Scientist: The target is a DELTA-stichotoxin-Hcr4a-like protein from Acipenser, possibly just one domain, and the binder is a nanobody.

Target sequence: MAAGFRALTAEEISRNIQTNRNITISIENNSDFSLTNPRTYTFSGYNVDPPQPTINAKTTAICSFSKTSYTARGSVGILTYDVIKNNDAVECIAVMFSVPYDYNLYKNLFAIGSFSVGTSCDNALYIRMYQEWVDGFIRGQATDGVIKFTGKAVEIKATMSPASRSIMKVEVWNKPLCA

Starting nanobody: EVQLLESGGGLVQPGGSLRLSCAASGFTFKYWVMSWVRQAPGKGPEWVSGINSSSSKIYYADSVQGRFTISRDNSKNTLYLQMNSLRAEDTAVYYCARVLPLNPTKKPPSGYIESRGQGTLVTVSS

Computed backbone of the complex, before any changes:
Amino acid sequence: MAAGFRALTAEEISRNIQTNRNITISIENNSDFSLTNPRTYTFSGYNVDPPQPTINAKTTAICSFSKTSYTARGSVGILTYDVIKNNDAVECIAVMFSVPYDYNLYKNLFAIGSFSVGTSCDNALYIRMYQEWVDGFIRGQATDGVIKFTGKAVEIKATMSPASRSIMKVEVWNKPLCA
Amino acid sequence: EVQLLESGGGLVQPGGSLRLSCAASGFTFKYWVMSWVRQAPGKGPEWVSGINSSSSKIYYADSVQGRFTISRDNSKNTLYLQMNSLRAEDTAVYYCARVLPLNPTKKPPSGYIESRGQGTLVTVSS
């Protein structure tokens, strides 16, 4: 696109991905905090549009992932950001996505959570968020609607479409004052 | 290839005990939530018990609470179910299952079976 472009929507970015298994993730930062230090881990597939290095308070950023072409594998992985409060990282928020190849065996899955600063974005975190039964996150099937997780400074809400060309909407809010 | 092989079923009188075992292979057993699911004739499947990878979270159906004990030995890739004070209504085929829990705050945990074995028959009859 030429100089003077507007930002692409999640739907426009999704349409530009050529594979039949992919995900576009829109992160709406409605909090007072910056989100920084993005890390990704792909169990399957790869990152197409990279995560924005900083998502400022009250702004939205979009990234995307795709299956590897000519494989019998989906688009599966995690994305983490550090939440910055008063110039210090206070927590590491994480988003796990799974757009599987074989819909006879699997469905679109996602998870959201919060972990301590310094948590590695790696295979161990992916395994935990995909299949484990422990605290620190919530997991859902795309067809089950919104999932919500309350961290240290922020609350995270997310939905995921059940489509093979999937869109995930993530919202980050200030933690509710009345628990 | 994921393989789950149940054993230890049989015929037992009411009030008796059985210990079921499940030998797992073809996947990294220590990473998975495991469960026992049973299916009585003419009924749908029932989640009997579940256990997370470290045994720090355990679920029992109300119908078996206090009588059954789930355990695992990750060094032996084996899942166990100790069944005490057996009743006629415990008669079923018992399946070892590898599961994906979705909402761990529900009882039973919301989720679905990733894979299961062929089952072992438990018959409780006088």
């Amino acid at each position: 696109m030429a100089a003077g472009f507007r930002a692409l929507t999640a739907e426009e970015i999704s349409r530009n991905i050529q594979t039949n298994r992919n995900i576009t993730i829109s992160i709406e930062n409605n909090s007072d905090f910056s989100l920084t230090n993005p890390r990704t881990y792909t169990f399957s597939g790869y990152n197409v549009d990279p995560p924005q290095p900083t998502i400022n308070a009250k702004t939205t950023a979009i990234c995307s992932f795709s299956k590897t072409s000519y494989t019998a594998r989906g688009s599966v992985g995690i994305l983490t950001y550090d939440v910055i409060k008063n110039n210090d990282a206070v927590e590491c928020i994480a988003v796990m996505f799974s757009v599987p190849y074989d819909y006879n065996l699997y469905k679109n899955l996602f998870a959201i959570g919060s972990f301590s600063v310094g948590t590695s974005c790696d295979n161990a975190l992916y395994i935990r968020m995909y299949q484990e039964w422990v605290d620190g996150f919530i997991r859902g099937q795309a067809t089950d609607g919104v999932i919500k997780f309350t961290g240290k400074a922020v609350e995270i809400k997310a939905t995921m479409s059940p489509a093979s060309r999937s869109i995930m909407k993530v919202e980050v809010w200030n933690k509710p004052l009345c628990a | 290839e994921v393989q789950l092989l149940e054993s230890g079923g049989g015929l037992v009188q009411p009030g008796g005990s059985l210990r079921l075992s499940c030998a797992a292979s073809g996947f990294t057993f220590k990473y998975w939530v495991m469960s026992w699911v049973r299916q009585a004739p003419g009924k749908g499947p029932e989640w009997v018990s579940g256990i997370n990878s470290s045994s720090s979270k355990i679920y029992y159906a109300d119908s078996v609470q206090g009588r059954f004990t789930i355990s695992r030995d990750n060094s032996k890739n084996t899942l166990y179910l100790q069944m005490n004070s057996l009743r006629a209504e415990d008669t079923a085929v018992y399946y070892c299952a590898r599961v994906l829990p979705l909402n761990p705050t529900k009882k039973p945990p919301s989720g679905y079976i990733e894979s299961r074995g062929q089952g072992t028959l438990v018959t409780v009859s006088s």

Where is the site?

Colleague: It centres on the target loop from Glu132 to Asp135, between helical Tyr130 and Gln131 and a strand running from Ile138 to Gln141, with Leu109 nearby. The nanobody's CDR1 and CDR2 meet the loop, while CDR3 also reaches the strand. Numbering is sequential along each chain, not an antibody scheme. All structures and binding outcomes here are computed, not measured.

Scientist: What happens with Asn52 to His and Pro101 to Gln?

Colleague: Predicted affinity falls sharply. In the parent sequence, Asn52 in CDR2 hydrogen-bonds to the backbone of target Trp133, and Pro101 in CDR3 bonds through its backbone to target Arg139. The mutant has no reliable pose, so neither substitution can be singled out.

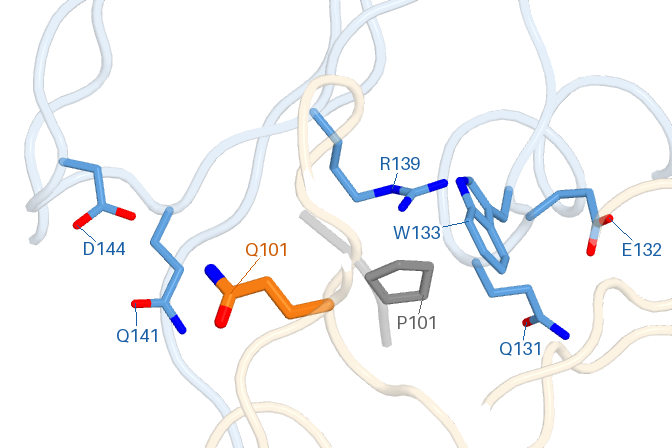
Pro101 to Gln is overlaid on the parent pose, old side chain gray and new orange, with target residues including Trp133 and Arg139 blue. Here and below, any dashes link polar atoms that lie close in one sampled model; the text goes by what most predictions agree on, which may be fewer bonds.

Scientist: And Ser53 to Ala, Ile58 to Thr and Pro101 to Phe?

Colleague: That ranks far worse. Alanine lacks the hydroxyl that Ser53 offers target Glu132, while Ile58 only grazes target Trp133. Without a dependable pose, the cause stays open.

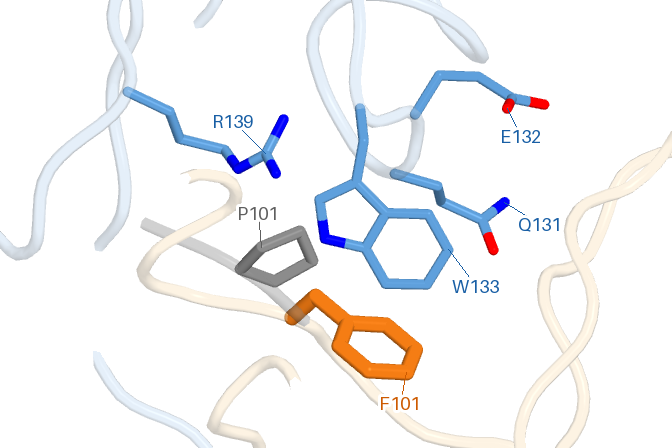
Pro101 to Phe is shown near target Trp133 and Arg139.

Scientist: What about Ser53 to Gly with Leu102 to Phe?

Colleague: It is a poorer predicted binder. Glycine gives up the bond to target Glu132. In CDR3, Leu102 rests against target Arg139 and Gln141, whereas phenylalanine meets target Trp133 instead, perhaps leaving the strand less well covered.

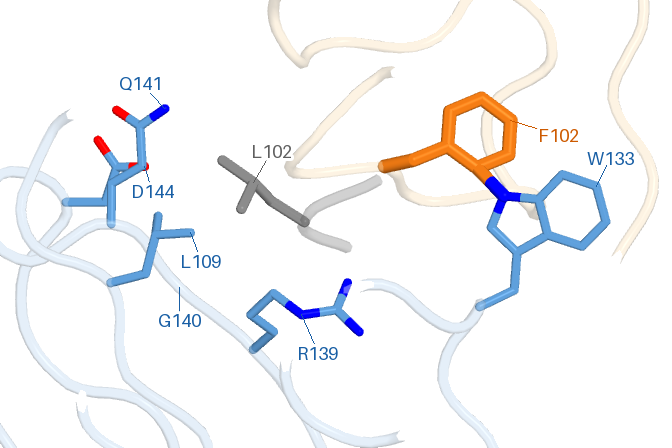
Leu102 to Phe appears with target Trp133, Arg139 and Gln141.

Scientist: Within CDR2, how do Gly50 to Thr, Asn52 to Tyr and Ile58 to Trp fare?

Colleague: They bring a large predicted loss. All three positions lie by target Trp133 and all grow, so crowding is plausible, though the mutant cannot be placed with confidence.

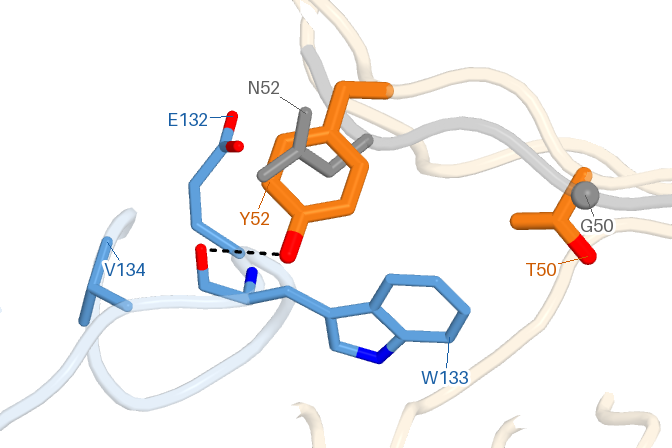
Asn52 to Tyr and Gly50 to Thr are drawn beside target Trp133.

Scientist: Tyr31 to Asn, Lys57 to Met and Pro101 to Asp?

Colleague: Far inferior by the score. Tyr31 in CDR1 normally lies against target Ile127, and Lys57 in CDR2 forms a salt bridge with target Asp135. The new contacts are uncertain, but neutral methionine cannot make that bridge.

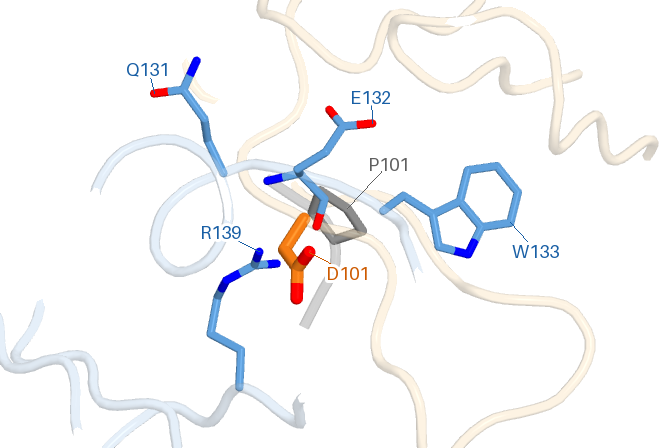
Pro101 to Asp is overlaid on the parent pose near target Glu132 and Arg139.

Scientist: How about Ile51 to Leu with Ser53 to Asn?

Colleague: Predicted affinity drops steeply, and no clear pose emerges. Ile51 hardly reaches the target, so leucine might disturb CDR2's shape, or asparagine might fit poorly beside target Glu132.

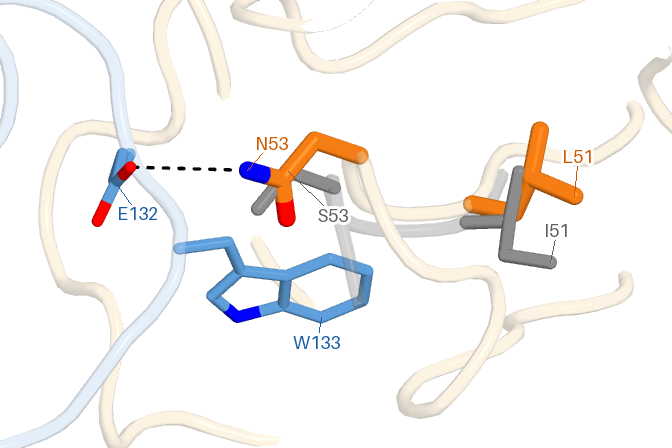
Ser53 to Asn and Ile51 to Leu appear with target Glu132 and Trp133.

Scientist: What of Asn52 to Ser, Lys57 to Ile and Tyr112 to His?

Colleague: The mutant ranks much worse, with its placement unresolved. Isoleucine removes the charge facing target Asp135, and serine may be too short to reach the target's Trp133 backbone. Tyr112 in CDR3 has only marginal contacts to lose.

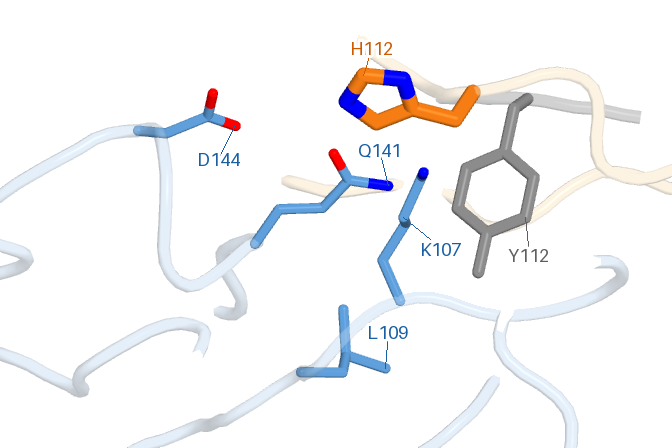
Tyr112 to His is shown with target Lys107, Leu109 and Gln141.

Scientist: And Lys57 to Leu with Pro101 to Asp?

Colleague: A heavy predicted loss. Removing a positive charge and adding a negative one probably suits the target's acidic loop badly, although there is no trustworthy pose to check.

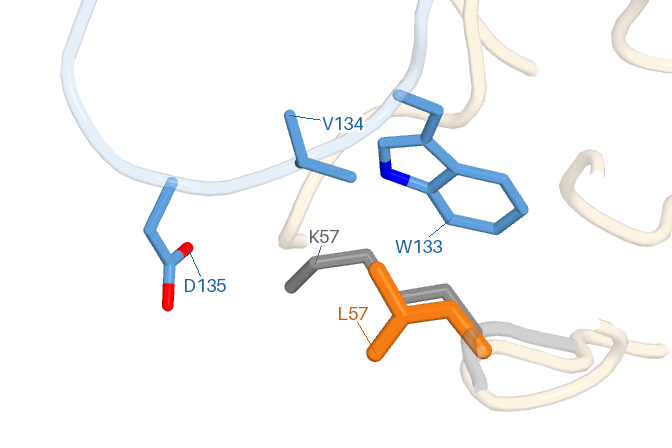
Lys57 to Leu is overlaid on the parent pose beside target Val134 and Asp135.

Scientist: Ser53 to His and Leu102 to Asn?

Colleague: That is inferior by the score. A ring replaces the small hydroxyl group by target Glu132, and a polar amide replaces leucine against the target strand. Either could matter, as the geometry is uncertain.

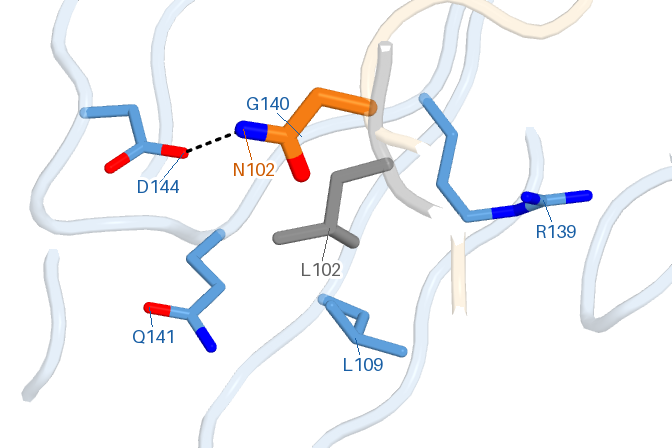
Leu102 to Asn is drawn with target Arg139 and Gln141.

Scientist: What do Gly50 to Asn and Leu102 to Asp do?

Colleague: They make a far poorer predicted binder, without a settled pose. Burying a charge where leucine meets the target strand may be costly, though asparagine beside target Trp133 could contribute.

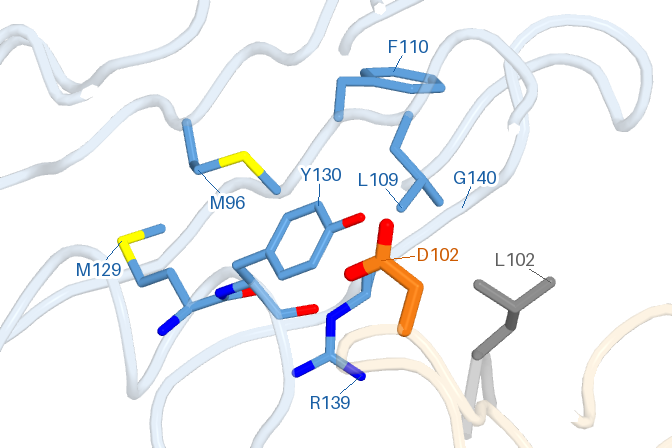
Leu102 to Asp is overlaid on the parent pose near target Leu109 and Arg139.

Scientist: How about Trp32 to Ser, Gly50 to Phe and Leu102 to Ile?

Colleague: Predicted affinity rises, and this becomes the parent sequence. Phe50 presses against target Trp133, which glycine scarcely reaches, and Ile102 contacts target Leu109, Gly140 and Gln141. Binder Leu100 and Glu114 also pick up target Tyr106. Better nonpolar packing may outweigh losing Trp32's contact with target Gln131 and Ser53's bond to target Glu132, but no substitution earns the credit alone.

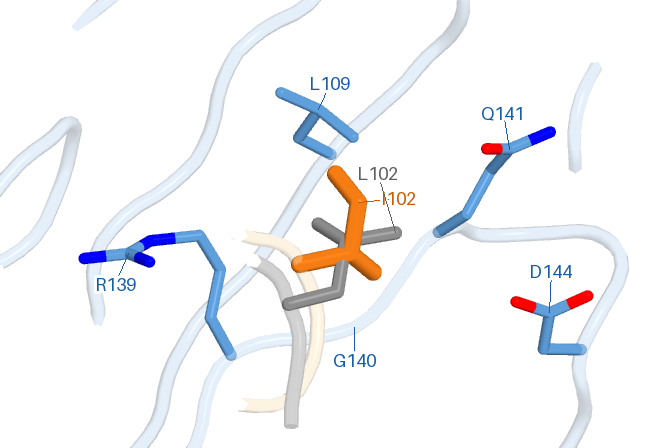
Leu102 to Ile appears with target Leu109, Gly140 and Gln141.

Scientist: From there, Phe50 to Gly and Ile102 to Phe?

Colleague: It ranks worse. Position 50 again only brushes target Trp133, and Phe102 merely skims target Arg139. Ser32 remains, which suggests that Phe50, Ile102 or both supply useful packing.

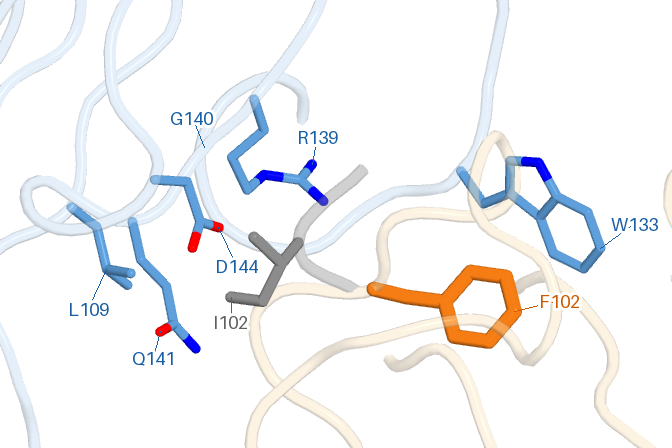
Ile102 to Phe is shown near target Trp133, Arg139 and Gln141.

Scientist: And Lys57 to Ile with Ile58 to Met?

Colleague: Predicted affinity falls a long way. Ile57 still touches target Trp133 but loses target Val134 and the salt bridge to Asp135. Position 58 stays peripheral, so losing lysine is the likelier cause.

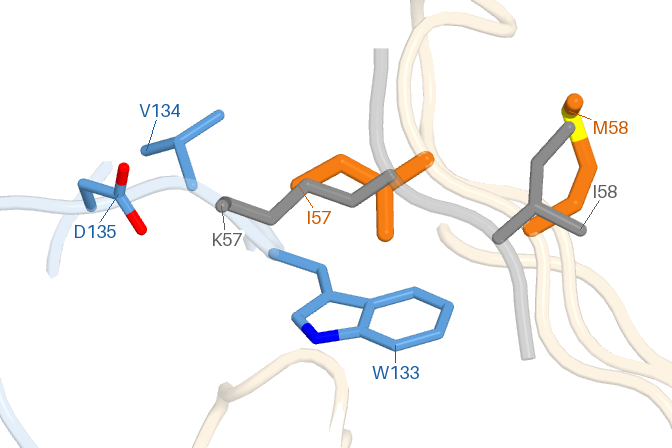
Lys57 to Ile and Ile58 to Met are drawn with target Trp133, Val134 and Asp135.

Scientist: What about Asn52 to Met, Leu100 to Thr and Ile102 to Thr?

Colleague: That ranks far worse. Met52 stays against target Trp133 without the backbone hydrogen bond. The smaller, more polar threonines keep no steady hold on the target helix and strand that Leu100 and Ile102 cover. The pose shifts, and binder Lys57 loses its salt bridge.

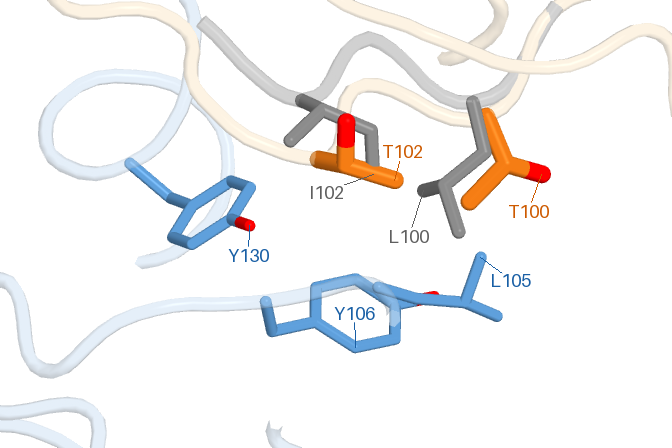
Ile102 to Thr and Leu100 to Thr appear near target Tyr106 and Tyr130, with the parent overlaid on the new pose.

Scientist: In CDR3, Pro101 to Phe and Thr105 to Ser?

Colleague: The mutant is superior by the score, and both substitutions join the parent sequence. Phe101 keeps the backbone bond to target Arg139 and trades proline's contact with target Gln131 for Trp133. Binder Leu100 gains target Leu109 and Arg139, and binder Tyr112 bonds to the target's Leu105 backbone, while contacts with target Tyr106 disappear. Neither Thr105 nor Ser105 makes steady contact, so aromatic packing seems the likelier explanation. Phe101 also occurs in an earlier, much poorer mutant, so the surrounding sequence appears to matter.

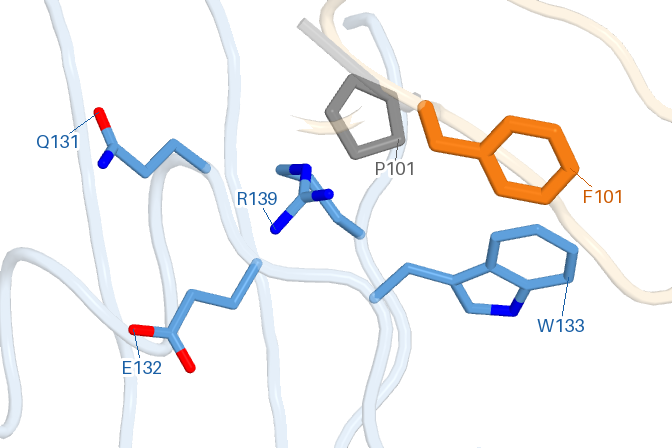
Pro101 to Phe is shown with target Gln131, Trp133 and Arg139.

Scientist: Val33 to Ile, Ile58 to Phe and Leu100 to Val?

Colleague: A large predicted loss. Leu100 spans target Leu109, Tyr130, Gln131 and Arg139, whereas the shorter valine just grazes Leu109 and Arg139. Ile33 in CDR1 adds target Glu132 and Phe58 stays marginal, so I suspect the lost reach at position 100.

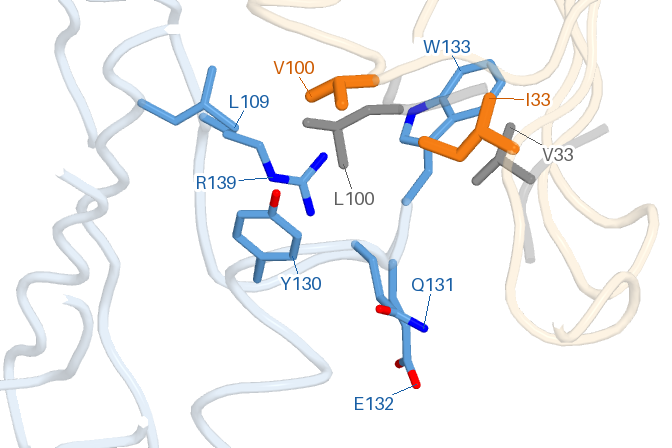
Leu100 to Val and Val33 to Ile appear with target Leu109, Tyr130 and Trp133.

Scientist: How do Ile102 to Asn and Asn103 to Val fare?

Colleague: They rank much worse. Asn102 retains target Arg139 but loses Gly140 and Gln141, while position 103 remains at the fringe. Binder Ser53 regains target Glu132, yet Asn52 loses its bond to target Trp133, hinting that the disturbance spreads into CDR2.

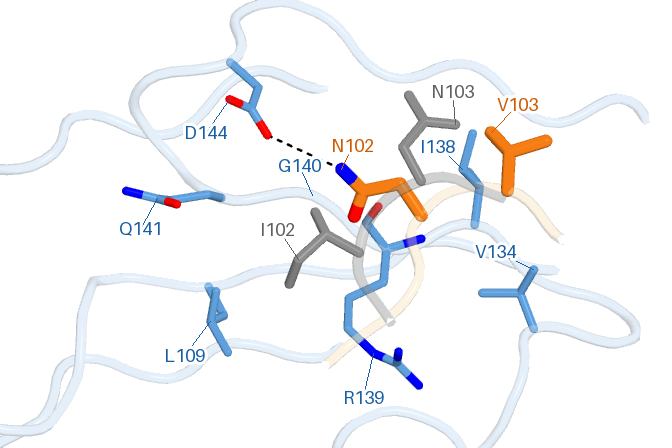
Ile102 to Asn and Asn103 to Val are drawn near target Val134, Arg139 and Gln141.

Scientist: And Tyr31 to Thr, Asn52 to Ile and Lys106 to Asn?

Colleague: It is a far poorer predicted binder, with no reliable pose. Binder Tyr31 and Lys106 hardly meet the target in the parent sequence, so suspicion falls on Ile52, whose side chain cannot hydrogen-bond to target Trp133.

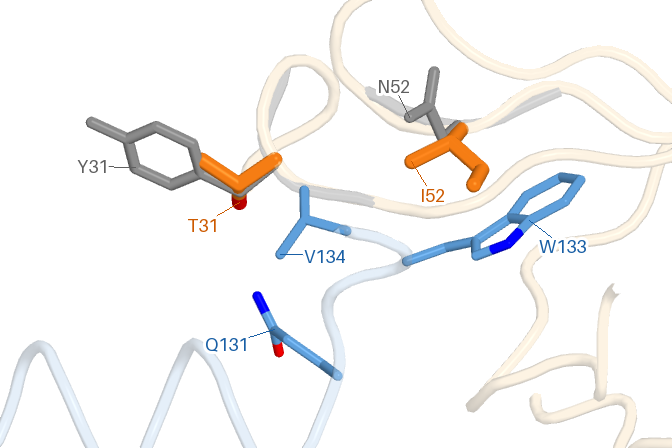
Tyr31 to Thr and Asn52 to Ile are overlaid on the parent pose near target Gln131 and Trp133.

Scientist: Which design ranks best overall?

Colleague: The one carrying Trp32 to Ser, Gly50 to Phe, Pro101 to Phe, Leu102 to Ile and Thr105 to Ser. It ranks far better than the start, with a confidently predicted interface.

Its sequence: EVQLLESGGGLVQPGGSLRLSCAASGFTFKYSVMSWVRQAPGKGPEWVSFINSSSSKIYYADSVQGRFTISRDNSKNTLYLQMNSLRAEDTAVYYCARVLFINPSKKPPSGYIESRGQGTLVTVSS

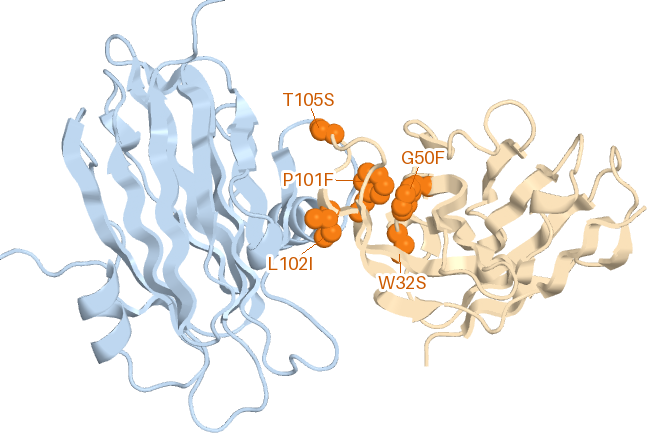
The whole complex shows the target pale blue and the binder pale orange, with side chains that differ from the start as orange spheres.

Scientist: So what does this target want from a binder?

Colleague: The predictions favor surrounding target Trp133 with nonpolar side chains, here Val33, Phe50, Phe101 and Pro104. Alongside them, they favor a compact amide at position 52 to bond to that tryptophan's backbone, and a long, positive lysine at 57 for target Asp135. In CDR3, they favor leucine at 100 to bridge the target's helix and strand, and isoleucine at 102 along the strand.

They disfavor replacing Asn52, neutralizing Lys57, shortening Leu100, putting polar or acidic residues at 101, and putting polar, acidic or aromatic ones at 102. Since every mutant combines substitutions, each of these preferences remains an inference.